# Reshaping a minibinder for a Streptomyces response regulator

The target was a response regulator transcription factor from Streptomyces, possibly a single domain of it.

Target sequence: MPDMSARERDMARMVALGLSNNDMARTLVISSKTVEAHLTRIFRKAGVRSRVGLVAVMSHPGPDGQ

Starting minibinder: HSNLSEEDRRSLRIIKAVFVQIIAALRAAKSPAELRDLVEEVIEVLKEYAHGPVAEKIIKKLEEIAKYLKEDPEKGIKLLKELIEEVEKMA

Modelled complex:
Amino acid sequence: MPDMSARERDMARMVALGLSNNDMARTLVISSKTVEAHLTRIFRKAGVRSRVGLVAVMSHPGPDGQ
Amino acid sequence: HSNLSEEDRRSLRIIKAVFVQIIAALRAAKSPAELRDLVEEVIEVLKEYAHGPVAEKIIKKLEEIAKYLKEDPEKGIKLLKELIEEVEKMA
């Protein structure tokens, strides 16, 4: 996902590992509301609506075997 | 070395990745209603991104599980855990 910052990539990876918003808030030392705001931006950038969608896109190699 | 087609290998990678979300929900003791909502979301996403005979089999099993999570939650959770184990053993 070419438009994502290093922080956003770290958070996407945490989502893929199954960490909750509270887990991420504790790990990143920020509020759960701030986590939600970051995830909303991440979902928009990735073209998905949810954590499940984000994980699928991250695991999808792309058309023609990318 | 795998006996799966390239399509099925790609599907299985996606399936295993989204199943981490289901495993996390079970570990967090989410209610049957919450598990059903998550399973329905997983079905929707897999129909979009995962293709081939393996994906079709898993989606069909998830659809049955979603029904049981509403009608007979203990059976639904049992079947969900069994499907997770089955997927973990796929190569």
């Amino acid at each position: 996902m070419p438009d994502m910052s290093a922080r956003e990539r770290d958070m996407a990876r945490m989502v893929a590992l199954g960490l909750s918003n509270n887990d991420m808030a504790r790990t990143l030392v920020i509020s759960s509301k701030t986590v939600e705001a970051h995830l909303t931006r991440i979902f928009r950038k990735a073209g998905v609506r949810s954590r499940v969608g984000l994980v699928a896109v991250m695991s999808h190699p792309g058309p023609d075997g990318q | 070395h795998s006996n799966l087609s390239e399509e099925d290998r790609r599907s299985l990678r996606i399936i295993k990745a989204v199943f981490v979300q289901i495993i996390a929900a079970l570990r967090a003791a989410k209610s049957p209603a919450e598990l059903r909502d998550l399973v329905e979301e997983v079905i929707e996403v897999l129909k979009e991104y995962a293709h081939g005979p393996v994906a079709e089999k898993i989606i069909k099993k998830l659809e049955e599980i979603a029904k049981y999570l509403k009608e007979d939650p203990e059976k639904g959770i049992k079947l969900l855990k069994e499907l997770i184990e089955e997927v973990e053993k796929m190569a």

All structures and outcomes here were computed, and none was confirmed by experiment.

## The helices facing target V52 to P61

The first step, V18→L/E40→K/E41→D/Y68→A, ranked lower than the starting binder, which remained the reference, meaning the best design so far. On binder helix 1, L18 touched target V52, V55 and A56, as valine had. On helix 2, D41 stayed against target V52 but lacked the glutamate's hydrogen bond to target S50. Binder positions 40 and 68 made no lasting contact. The missing bond or the bulkier leucine may have been responsible.

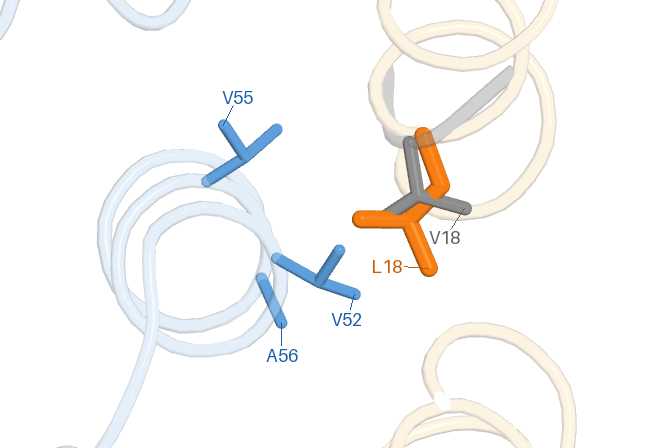
V18→L beside target V52, V55 and A56, with the old side chain gray, the new one orange and target residues blue. Throughout, dashed lines are the polar contacts of just the one model drawn; the discussion ignores those that don't recur across predictions.

R13→K/L38→H/Y49→L gave a far poorer predicted binder. Binder Y49, on helix 2, had covered target A56, V57 and H60, while R13 and L38 only grazed the target. The variant could not be placed reliably, so its contacts were unknown, but losing the broad aromatic ring was a plausible cost.

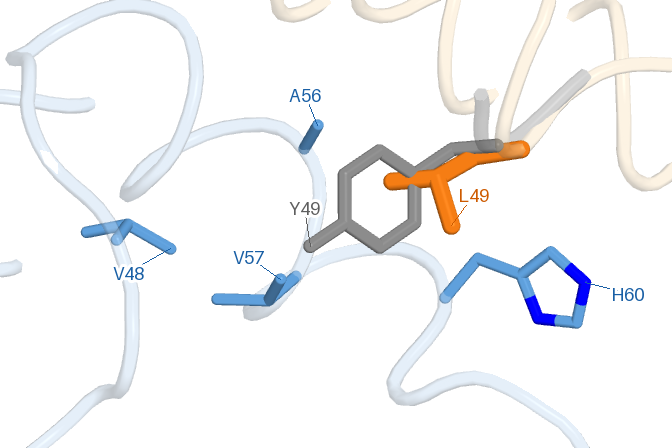
Y49→L with target V48, A56, V57 and H60.

Predicted binding was greatly reduced by R10→Q/R13→L/A24→D, and no dependable complex emerged. In the reference, binder R10 lay against target P61, and A24, farther along helix 1, against target G18. Packing on glycine brings a side chain close to the backbone, where a charged aspartate may fit badly, though that replacement was not tested alone.

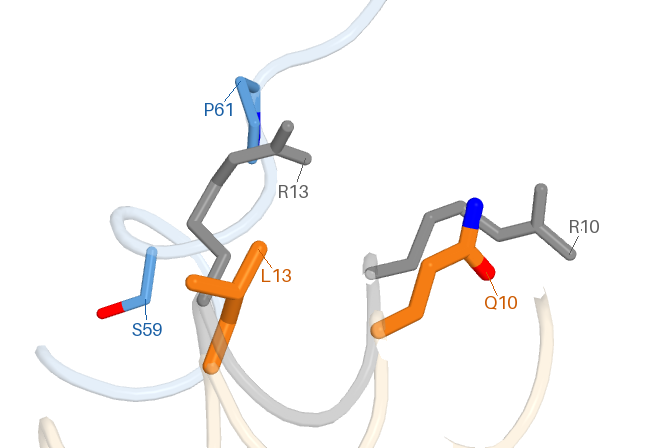
R13→L and R10→Q near target S59 and P61.

R13→V/I14→N/E41→Q/V42→L ranked far lower, with an uncertain binding position. Binder I14 had rested on target A56 and S59, while E41 and V42 both met target V52. Asparagine put a polar group at a packing site, and glutamine removed the charge from the partner of target S50. Either could have contributed.

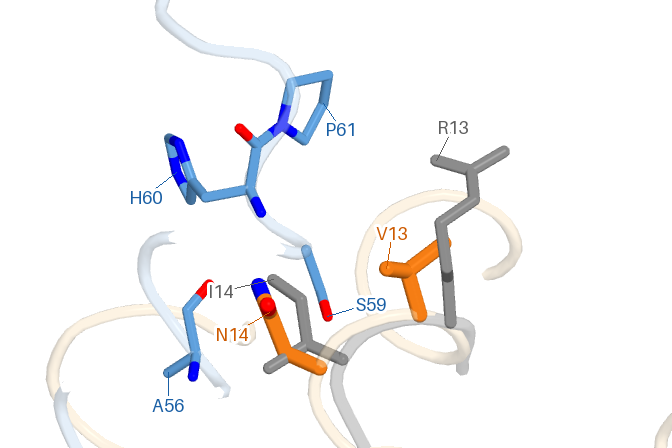
R13→V and I14→N, laid onto the reference pose, with target A56, S59, H60 and P61.

With R10→I/Q21→N/L38→F, predicted binding was reduced. Binder Q21, on helix 1, had hydrogen-bonded to the backbone of target V15 and leaned on V52 and V55. The shorter N21 kept that bond and added one to target R51, but left both valines. Binder I10 still met target P61, F38 settled against target V52, and V18 lost target A56. Lost nonpolar packing may have outweighed the extra hydrogen bond.

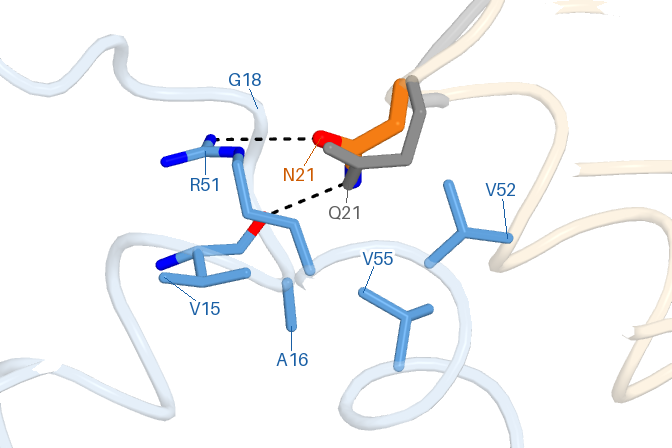
Q21→N among target V15, R51, V52 and V55.

## Around target V52 and V55

A17→P left predicted binding essentially unchanged and was not carried forward. Like alanine, proline at this helix 1 position only brushed target V55 and S59. Proline often disturbs a helix, but here its compact ring appeared to be tolerated at the edge of the interface.

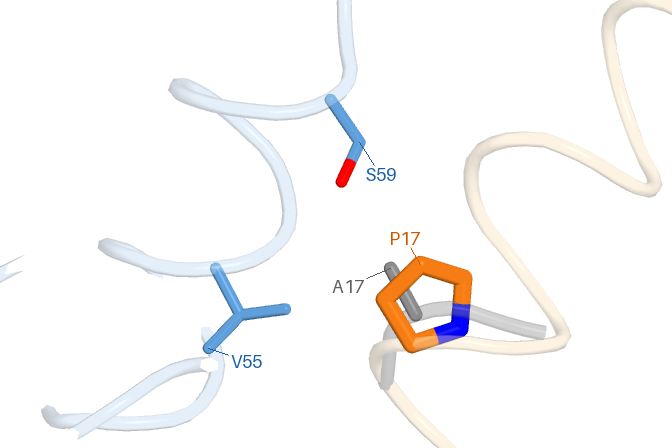
A17→P near target V55 and S59.

The single replacement V18→N ranked far lower. Binder V18 had nestled against target V52, V55 and A56, whereas the variant had no trustworthy placement. Asparagine is close to valine in size, so polarity was the likely problem: an amide buried on this nonpolar patch would give up water without finding side chains to bond with.

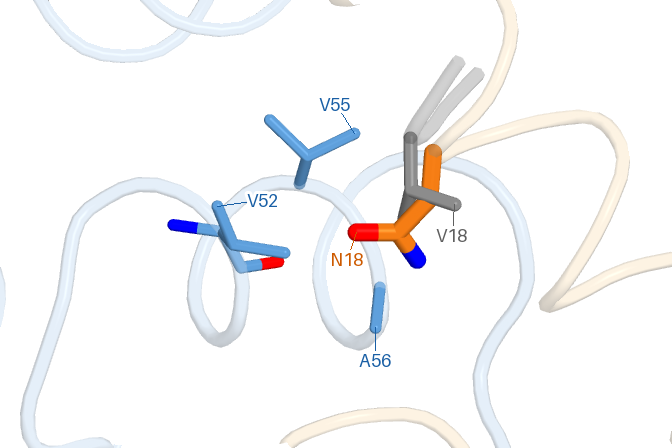
V18→N facing target V52, V55 and A56.

V18→L/A24→V/L38→M/E41→Q was a much poorer predicted binder, and its contacts could not be assigned. It enlarged the binder residues facing the target's valine patch and G18, and neutralized the partner of target S50. Since L18 had kept its contacts in the first step, leucine alone seemed unlikely to explain the whole loss.

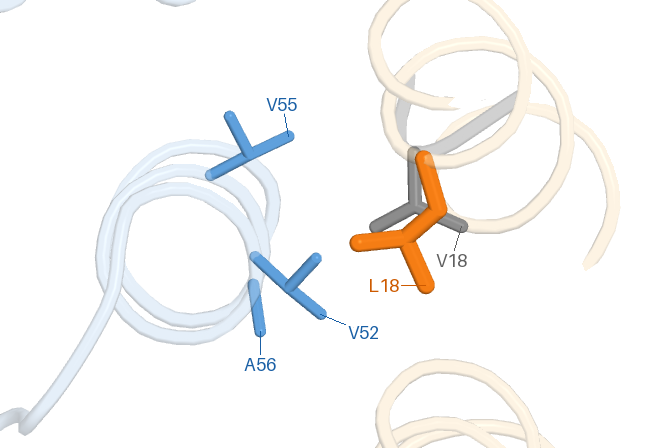
V18→L alongside target V52, V55 and A56.

The next step, R13→S/I14→V/V20→L/Y49→L, sharply reduced predicted binding and yielded no clear binding mode. It altered three packing sites together: binder I14 on target A56 and S59, V20 on target L17, and Y49 on target A56, V57 and H60. Y49→L had now appeared in two large losses, which cast suspicion on it without isolating it.

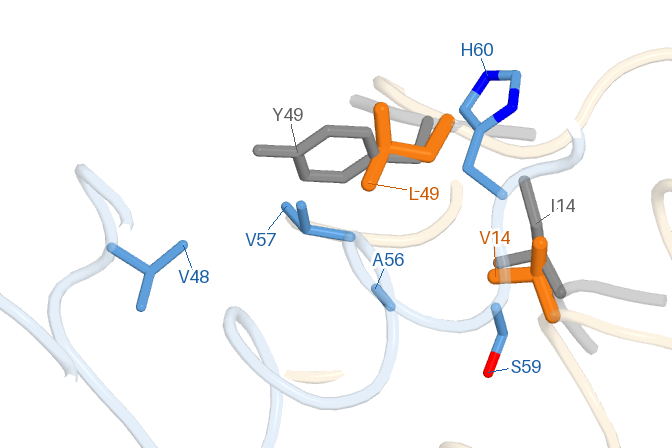
Y49→L and I14→V with target A56, V57, S59 and H60.

On its own, E41→T ranked far lower. Binder T41 still touched target V52, but the hydrogen bond to target S50 was gone. A carboxylate is a good acceptor for a serine hydroxyl, and short, neutral threonine apparently could not stand in for it. Its branched shape may also have suited helix 2 poorly.

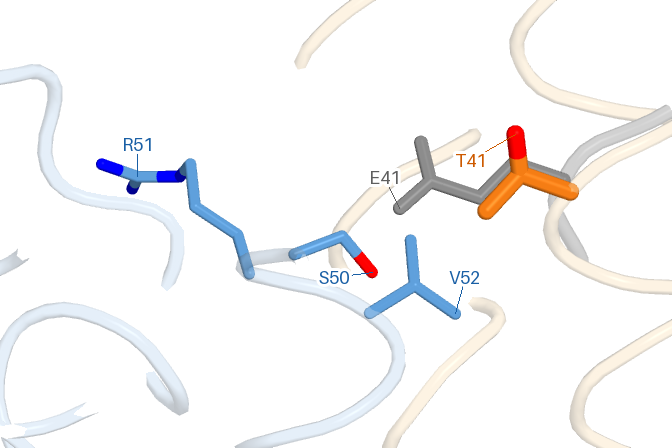
E41→T beside target S50, R51 and V52.

Q21→L improved predicted binding, and this design became the reference. Binder L21 gave up the hydrogen bond to the backbone of target V15, kept the packing on target V52 and V55, and added packing on target R51. Leucine probably matched the two valines and the arginine's hydrocarbon stem better than an amide did. A hydrogen bond can be worth little when its partners must first shed water.

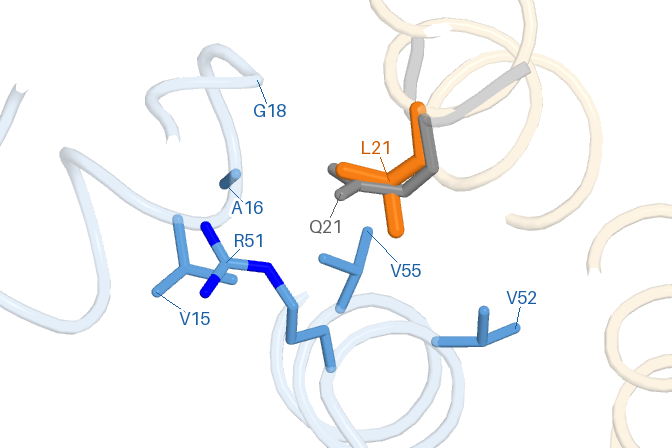
Q21→L among target V15, R51, V52 and V55.

Added to that reference, A17→I produced a far poorer predicted binder with no reliable docking. Binder A17 had only skimmed target V55 and S59, so its contacts offered little explanation. Given that proline had been tolerated earlier, the site may have had room for only a compact side chain.

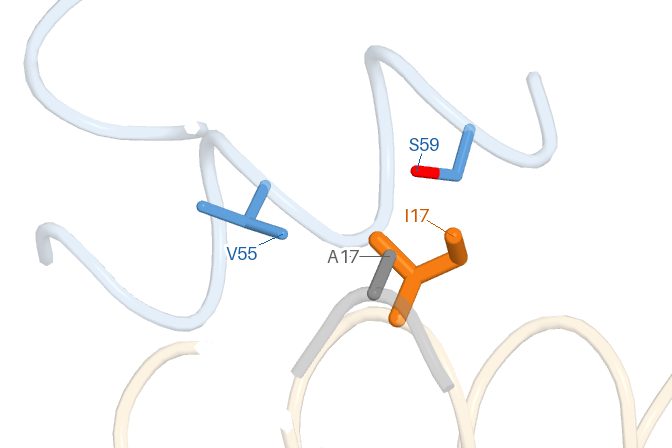
A17→I near target V55 and S59.

V18→F/V20→M/A24→S ranked much lower, leaving the arrangement of the complex in doubt. These helix 1 residues had met the target's valine patch, L17 and G18, respectively. A phenyl ring may have been too large for the space valine had filled, but its effect could not be separated from the other two.

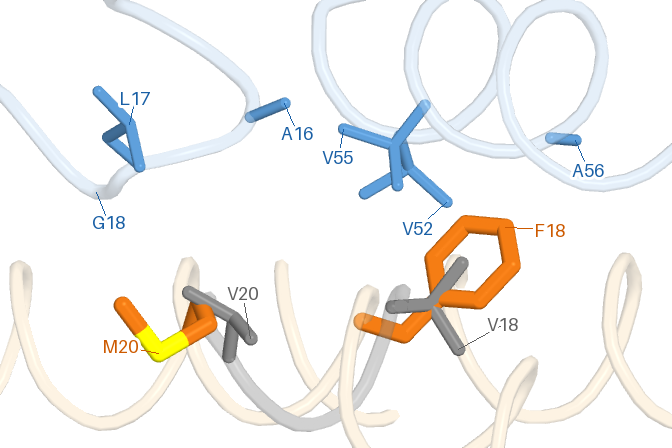
V18→F and V20→M with target L17, G18, V52, V55 and A56.

## The edge at target S59, H60 and P61

I14→V/E41→D/Y68→A gave a better predicted binder, and all three replacements joined L21 in the reference. The smaller binder V14 kept target A56 and traded S59 for H60, while binder R13 gained a hydrogen bond to the backbone of target S59. This time D41 did bond to target S50, so aspartate could reach it after all. Binder position 68, on helix 3, still had no lasting contact. Trimming position 14 may have let helix 1 settle differently, though no replacement could be credited alone.

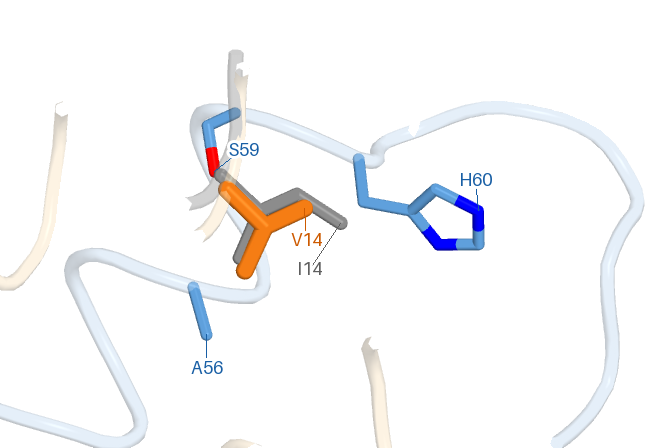
I14→V beside target A56, S59 and H60.

Y49→I reduced predicted binding. In this reference, binder Y49 lay on target A56 and V57. Isoleucine kept A56 and reached target H60 but lost V57, and binder R13 picked up target P61. Those new contacts apparently did not make up for the flat ring against the target helix.

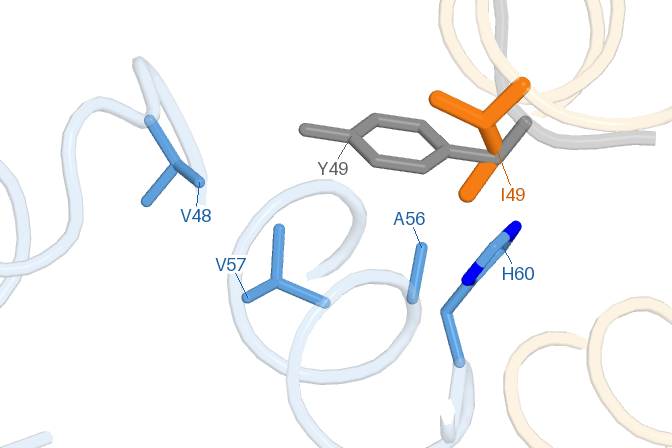
Y49→I with target V48, A56, V57 and H60.

R13→F/V14→N/V42→M/H51→Y ranked far lower and could not be positioned with confidence. Phenylalanine lacks the side-chain donors that arginine could offer target S59, and asparagine again put an amide opposite target A56. Binder V42 had packed against target V52, while H51, in a binder loop, had scarcely reached target Q66. Each replacement's share remained unresolved.

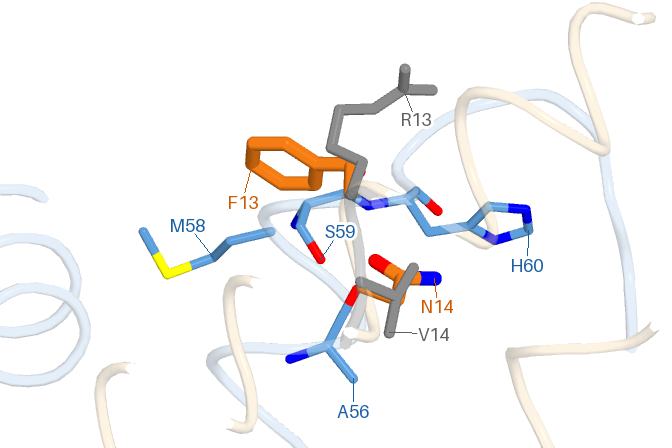
R13→F and V14→N, laid onto the reference pose, with target A56, M58, S59 and H60.

H1→S/E6→P/R10→V/K89→A ranked higher, and all four replacements were carried into the reference. Binder R10 had by then been making only glancing contact with target H60, whereas V10 sat against target P61. A small nonpolar side chain suits a proline ring, making this a plausible source of the gain. The other three positions had no persistent target contact, but indirect effects could not be excluded.

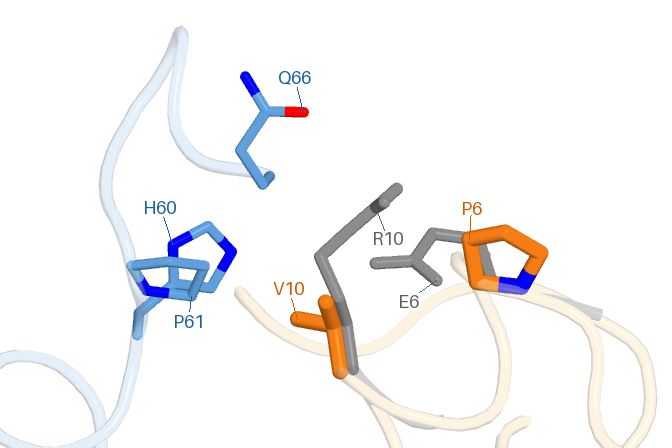
R10→V and E6→P with target H60, P61 and Q66.

## The surface around target S50 and R51

Predicted binding was greatly reduced with R13→S/L21→V/D41→S, and no convincing complex was obtained. Binder R13 and D41 had hydrogen-bonded to target S59 and S50, respectively, and L21 had spanned target R51, V52 and V55. All three side chains became smaller and may have fallen short of their partners.

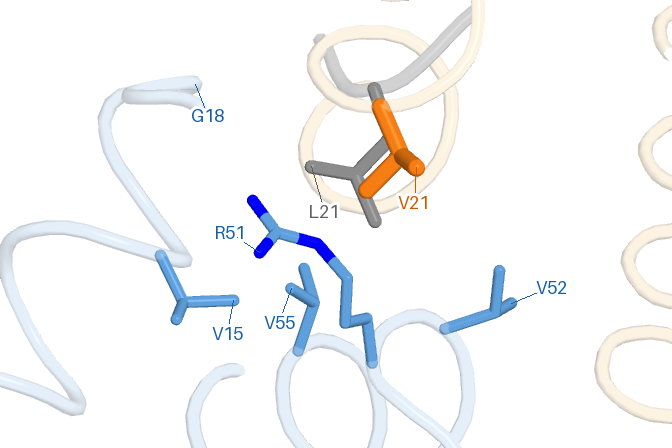
L21→V among target V15, R51, V52 and V55.

V14→I/L21→Q/A29→G/D41→E was a poorer predicted binder than the reference. Binder Q21 regained its bond to the backbone of target V15 but lost the packing on R51 and V52, and binder V18 lost target V55. I14 added target S59, E41 kept the bond to target S50, and binder loop position 29 made no stable contact. The result agreed with the earlier preference for leucine at position 21, without isolating it.

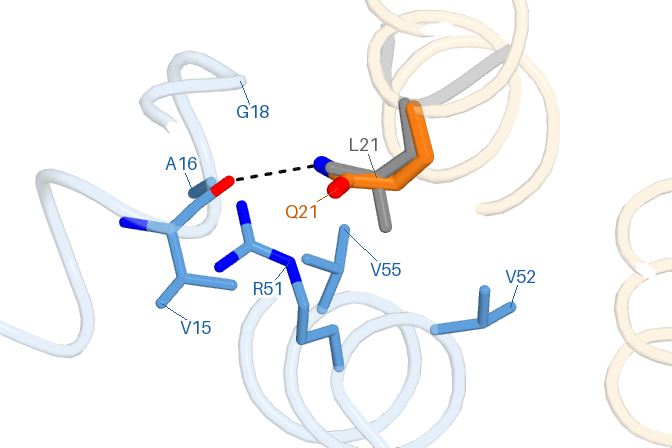
L21→Q among target V15, R51, V52 and V55.

## The whole interface

The best design carried H1→S/E6→P/R10→V/I14→V/Q21→L/E41→D/Y68→A/K89→A. It ranked far higher than the start, with a confidently predicted interface.

Final minibinder: SSNLSPEDRVSLRVIKAVFVLIIAALRAAKSPAELRDLVEDVIEVLKEYAHGPVAEKIIKKLEEIAKALKEDPEKGIKLLKELIEEVEAMA

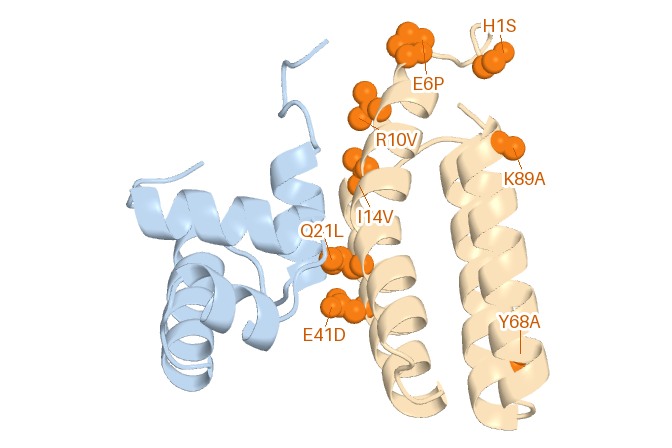
The final complex, with the target pale blue, the binder pale orange and side chains that differ from the start as orange spheres.

The predictions favored a nonpolar center over target V52, V55 and A56, supplied by binder V18 and L21 and supported by V42 and V45. Beside it, they favored a carboxylate at binder position 41, either glutamate or aspartate, bonded to target S50, and tyrosine at position 49 over target A56, V57 and H60. Single replacements supported the importance of positions 18, 21, 41 and 49.

Evidence at the edges came from combined replacements and was less certain. There the favored design placed V10 on target P61, V14 on target A56 and H60, V20 on target L17 and A24 on target G18, with R13 bonded to the backbone of target S59.

On the binder, the predictions argued against a polar amide at position 18, a bulky side chain at 17, and giving up the acid at 41 or the ring at 49. More tentatively, they disfavored enlarging positions 18 and 24 or making 14 polar. Over the target's valines, they favored well-fitted nonpolar packing even at the price of a hydrogen bond.